User: What is the target, and where does the binder sit on it?

Target sequence: MEPIPLPSPIHYELILQLLEKQTMTSVGNNQDLRNQVNQLIITLRKAASQQKRLEEACQVSSIVIDHRWSINHLPDKVDCS

Starting nanobody: QVQLQESGGGLVQPGGSLRLSCAASGFTDSIVALRWYRQAPGEEREFVAFILHRIDRTNYADSVKGRFTISRDNGKNTLYLQMNSLKPEDTAVYFCVALDFNLRNSWGQGTQVTVSS

Expert: The target is a DUF5340 domain-containing protein from Cyanophyceae. The site is largely helical, with the target's nonpolar Pro9, Ile10 and Leu14 near polar and charged residues such as Glu13, Gln17 and Glu55. Numbering runs sequentially along each chain, without an antibody scheme. All structures and binding effects here are predictions; none is measured.

User: Can the binder replacement Ile55 to Leu be regarded as beneficial for engaging the target?

Expert: Yes, it is predicted to be beneficial. In CDR2, Ile55 has no stable contact, whereas leucine nestles among target Tyr12, Glu13, Leu16, Arg45 and Ala48, with a backbone hydrogen bond to Glu13. Branching farther from the backbone probably suits this pocket. The pose shifts too, giving up some contacts with target Ile10 while binder Asp29 gains a salt bridge to target Lys21. This becomes the reference, the design the next round builds on.

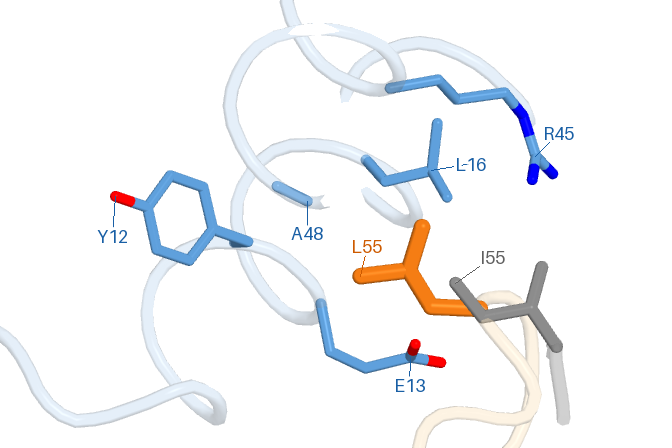
Ile55 to Leu, with the old binder overlaid on the new pose, the old side chain gray, the new one orange, and target Tyr12, Glu13, Leu16, Arg45 and Ala48 blue. Only one of the repeated predictions is pictured each time, with dashes for its possible hydrogen bonds; only those that persist from model to model count as bonds in the text.

User: Should the Val32 to Arg variant bind worse than the reference?

Expert: Yes, it is predicted to bind far worse. Val32 in CDR1 rests against target Glu13 and Leu14, and with arginine no reliable pose emerges. Despite the nearby negative charge, a long, charged side chain probably cannot fit here.

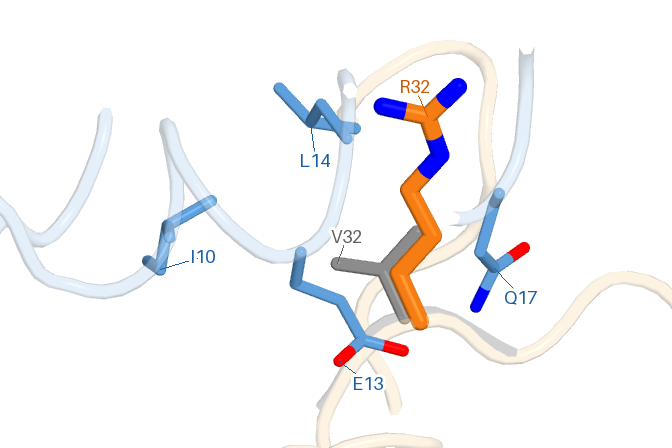
Val32 to Arg, overlaid on the earlier pose, with target Ile10, Glu13, Leu14 and Gln17.

User: How would Leu103 to Glu change the interaction?

Expert: It is expected to weaken it. Leu103 in CDR3 lies against target Leu14 and Trp69, which glutamate only grazes. A carboxylate is presumably a poor partner for these hydrophobic side chains.

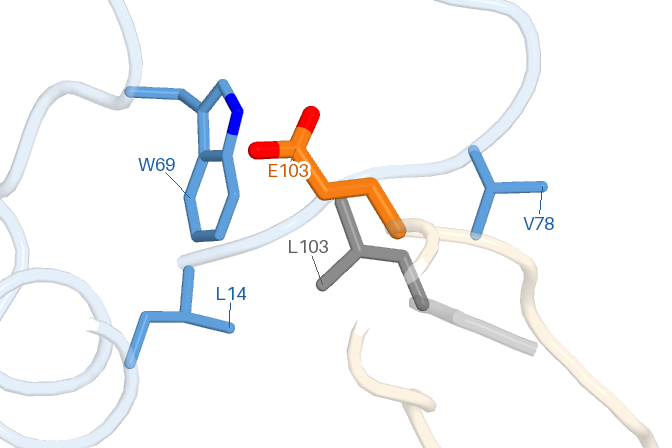
Leu103 to Glu, with target Leu14, Trp69 and Val78.

User: Is Arg54 to Ile likely to strengthen binding?

Expert: No, the prediction is roughly neutral. Arg54 in CDR2 forms a salt bridge with target Glu20 but sits near the like-charged Lys21. Isoleucine keeps the backbone hydrogen bond to target Glu13 and adds packing against Leu16 and Glu20. That packing and the removed repulsion may offset the lost attraction. Arg54 stays.

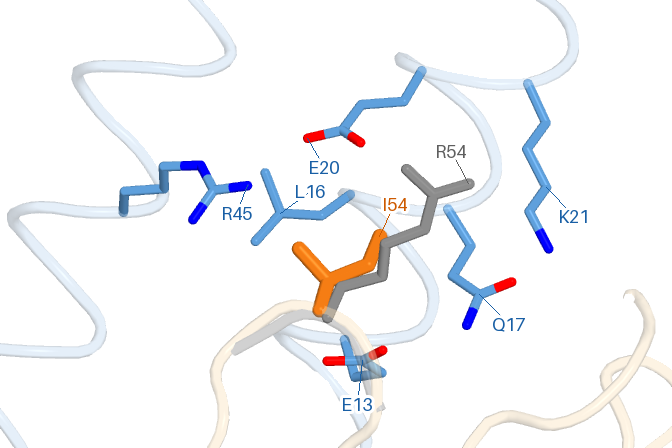
Arg54 to Ile, with target Glu13, Leu16, Gln17, Glu20 and Lys21.

User: Is the Val32 to Glu variant a poorer binder than the reference?

Expert: Yes, a far poorer one in the predictions. Valine's fit against target Glu13 and Leu14 gives way to a complex that cannot be placed with confidence. Both charges fare badly here, suggesting a need for something small and nonpolar.

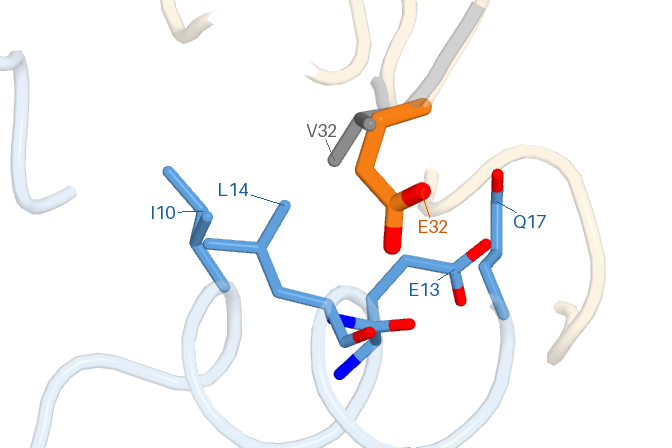
Val32 to Glu, overlaid on the earlier pose, with target Ile10, Glu13, Leu14 and Gln17.

User: If we change Ile31 to Asn, do we lose affinity?

Expert: Yes, predicted affinity falls. Either residue at this CDR1 position makes a backbone hydrogen bond to target Gln17, so local contacts do not explain the drop. Elsewhere, binder Arg35 and Tyr37 lose contacts with target Asp79, which may contribute.

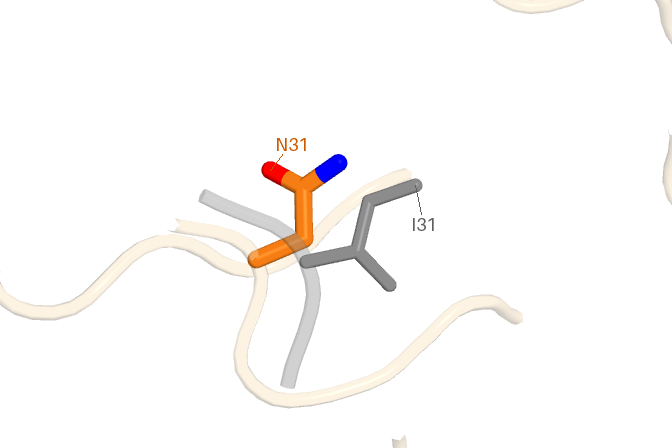
Ile31 to Asn, with no target residue near enough to draw.

User: Can Arg54 to Phe be regarded as beneficial?

Expert: No, it is predicted to be detrimental. Phenylalanine gives up the salt bridge to target Glu20 and lies against Glu13, Leu16, Gln17 and Glu20. Isoleucine does the same without penalty, so the ring's bulk or shape may be the difficulty.

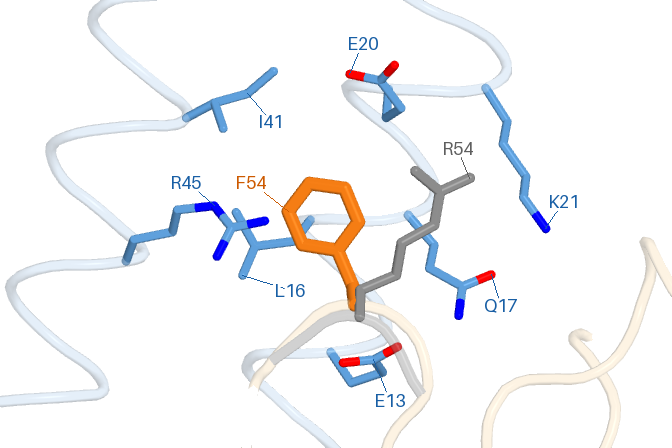
Arg54 to Phe, with target Glu13, Leu16, Gln17, Glu20 and Arg45.

User: As we decide what to keep, should we expect Arg35 to Ile to bind worse than the reference?

Expert: Yes, far worse, according to the predictions. Arg35 in CDR1 touches target Asp79 and hydrogen-bonds to its backbone, while the isoleucine variant has no dependable pose. A short, branched side chain may lack the reach or disturb its binder neighbours.

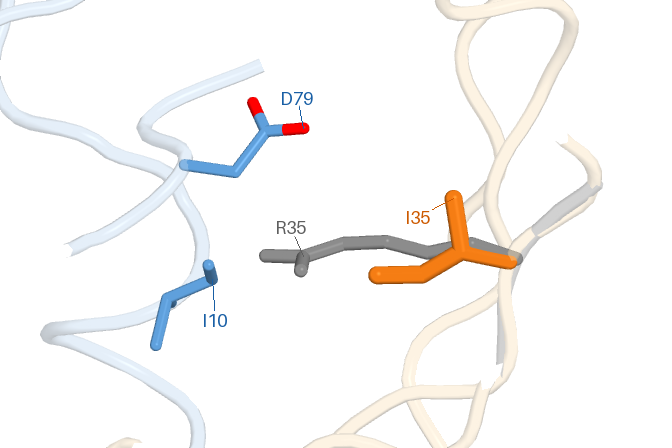
Arg35 to Ile, overlaid on the earlier pose, with target Ile10 and Asp79.

User: How would His53 to Ala together with Leu99 to Lys change the interaction?

Expert: They are predicted to strengthen it. In CDR2, His53 makes a backbone hydrogen bond to target Glu13, whereas alanine only brushes Glu13 and Gln17. In CDR3, Lys99 touches target Ile10 just as leucine does. The contacts do not explain the gain, and neither replacement can be credited alone. Binder Arg35 also lets go of target Asp79, so that contact seems dispensable. Both replacements join Leu55 in the reference.

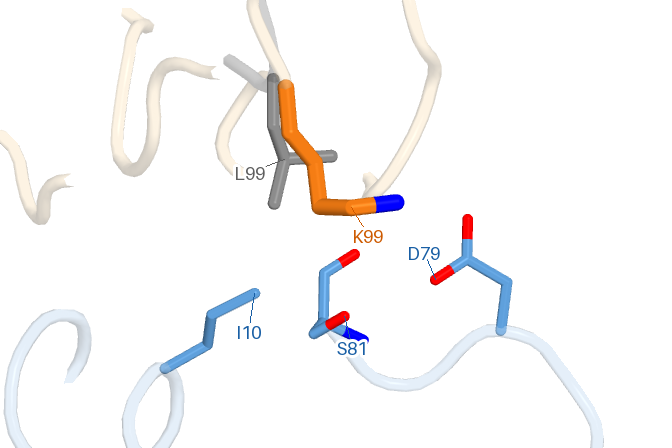
Leu99 to Lys, with target Ile10, Asp79 and Ser81.

User: Is Leu52 to Ile with Arg57 to Met likely to strengthen binding?

Expert: No, this CDR2 pair is predicted to weaken it greatly. Ile52 retains leucine's contacts with target Pro9, Ile10 and Glu13. Met57 still meets target Pro9 and Lys52 but lacks arginine's salt bridge to Glu55. That loss or the altered branching at binder position 52 could be responsible; this round cannot separate them.

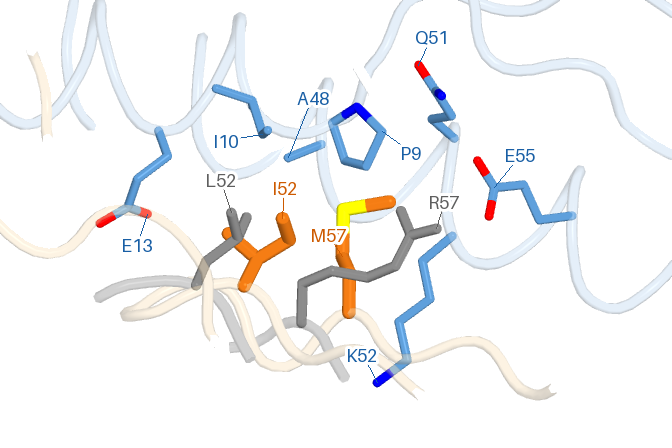
Leu52 to Ile and Arg57 to Met, with target Pro9, Ile10, Glu13, Lys52 and Glu55.

User: Is the variant with Phe50 to Tyr and Leu55 to Phe a poorer binder than the reference?

Expert: Yes, it is modelled as far poorer. In the reference, CDR2's Phe50 touches target Pro9, and Leu55 occupies the pocket around target Tyr12 and Leu16. The variant has no trustworthy pose. A ring may overfill that pocket, or tyrosine's hydroxyl may be hard to accommodate.

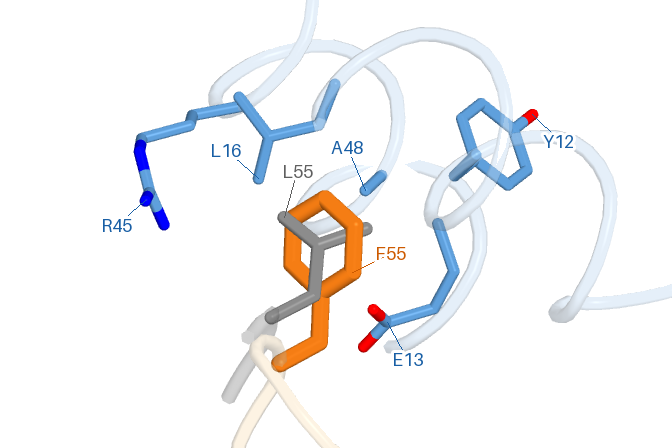
Leu55 to Phe, with target Tyr12, Glu13, Leu16, Arg45 and Ala48.

User: If we change Arg54 to Leu and Lys99 to Leu, do we lose affinity?

Expert: Yes, computed affinity falls. Leu54 lies against target Leu16, Gln17 and Glu20 without arginine's salt bridge, while binder position 99 touches target Ile10 either way. The cost could come from either replacement, so this does not establish that Lys99 drives the earlier gain.

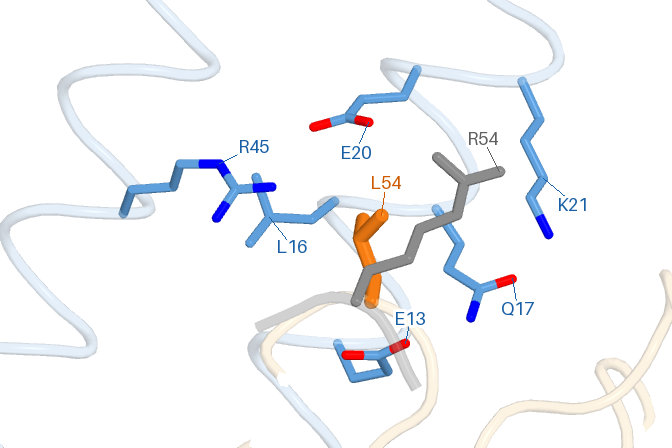
Arg54 to Leu, with target Glu13, Leu16, Gln17, Glu20 and Lys21.

User: Can Leu52 to Gly be regarded as beneficial?

Expert: No, it is predicted to be highly detrimental. Leucine spans target Pro9, Ile10 and Glu13, whereas glycine scarcely reaches Glu13. Removing the side chain probably leaves a gap and loosens the loop. Binder Asp29 and Ile31 also lose their backbone hydrogen bonds to target Lys21 and Gln17, respectively.

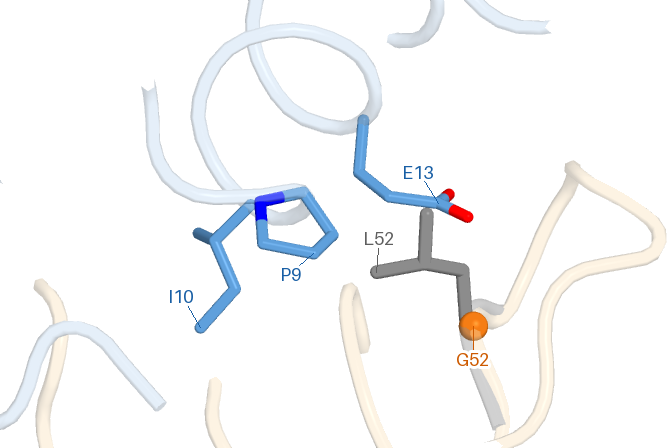
Leu52 to Gly, with target Pro9, Ile10 and Glu13.

User: Should the Ile31 to Trp variant bind worse than the reference?

Expert: No, predicted binding is about the same. Both residues make the backbone hydrogen bond to target Gln17, and the large ring adds no contact of its own. Given the asparagine result, hydrophobic character may matter more than size here. Ile31 stays.

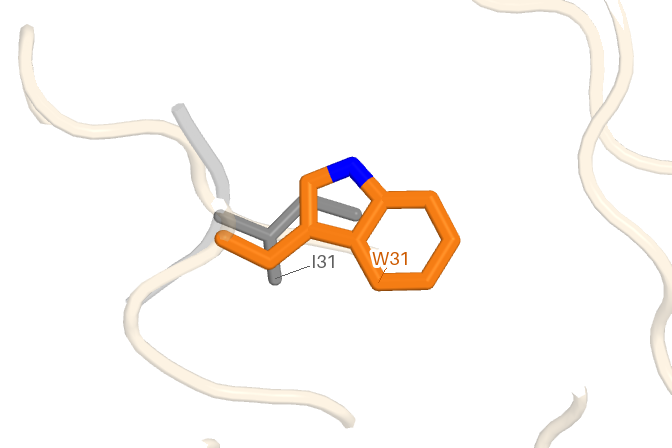
Ile31 to Trp, with no target residue near enough to draw.

User: How would Arg57 to Trp change the interaction?

Expert: It is predicted to strengthen it. Arginine touches target Pro9 and Lys52 and forms a salt bridge with Glu55. Tryptophan gives up the bridge but lies against all three, plus Ala48 and Gln51, while binder Asn59 gains a hydrogen bond to target Lys52. The broad ring probably repays the lost charge pairing by covering surface that methionine does not reach. Trp57 enters the reference.

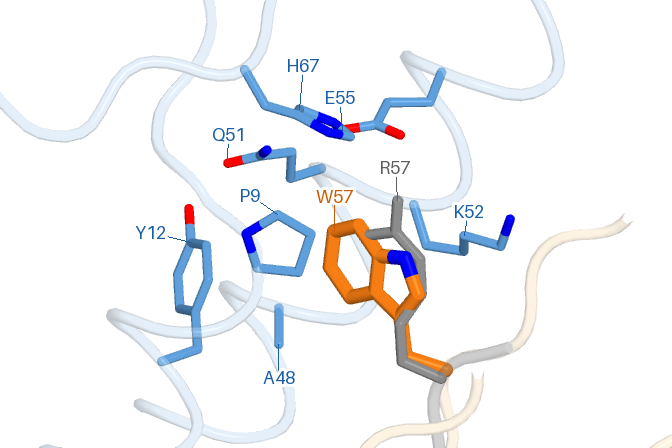
Arg57 to Trp, with target Pro9, Ala48, Gln51, Lys52 and Glu55.

User: Is Arg54 to Lys likely to strengthen binding?

Expert: No, it is expected to be about neutral. Lysine preserves the salt bridge to target Glu20, the backbone hydrogen bond to Glu13 and the packing against Glu13 and Gln17. It appears to do the same job, and Arg54 stays.

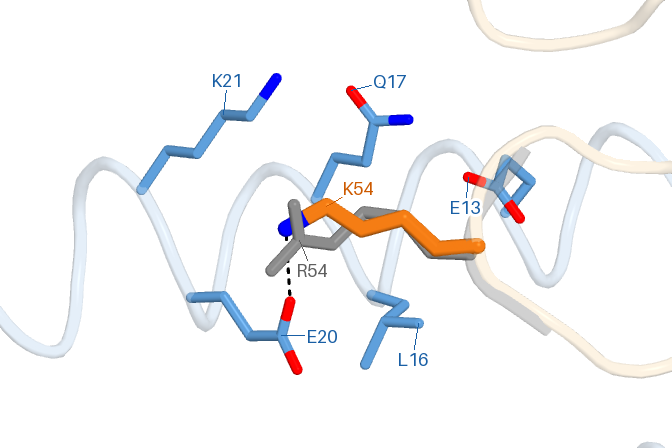
Arg54 to Lys, with target Glu13, Leu16, Gln17, Glu20 and Lys21.

User: Which design comes out best overall?

Expert: The one carrying His53 to Ala, Ile55 to Leu, Arg57 to Trp and Leu99 to Lys. It is predicted to bind far better than the starting nanobody, with a confidently modelled interface.

Final sequence: QVQLQESGGGLVQPGGSLRLSCAASGFTDSIVALRWYRQAPGEEREFVAFILARLDWTNYADSVKGRFTISRDNGKNTLYLQMNSLKPEDTAVYFCVAKDFNLRNSWGQGTQVTVSS

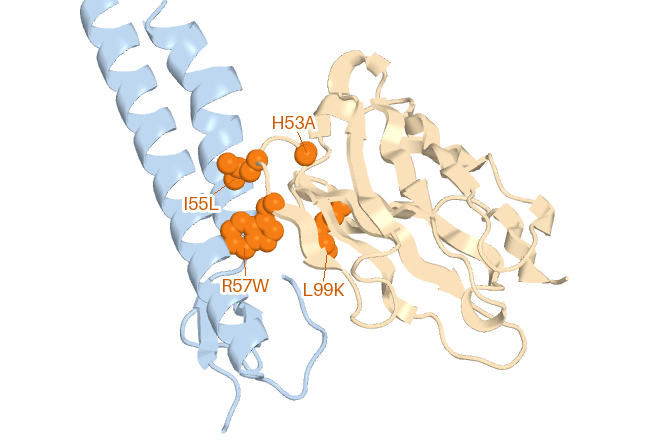
The whole final complex, with the target pale blue, the binder pale orange and side chains that differ from the start as orange spheres.

User: What does this target want from a binder?

Expert: The predictions favor well-fitted hydrophobic packing from CDR2: Leu52 over target Pro9 and Ile10, Leu55 in the pocket by target Tyr12 and Leu16, and Trp57 across target Pro9 and the helix from Ala48 to Glu55. Around that core, they favor a small nonpolar residue at binder position 32, hydrophobic residues at 31 and 103, and arginine over isoleucine at 35. Ala53 and Lys99 are supported only as a pair. Position 54 accepts arginine, lysine or isoleucine, so its salt bridge appears optional.

In the binder, the predictions argue against either charge at 32, glycine at 52, glutamate at 103, asparagine at 31 and phenylalanine at 54. They also disfavor Ile52 with Met57, Tyr50 with Phe55, and Leu54 with Leu99, although each member's share of the cost remains unresolved.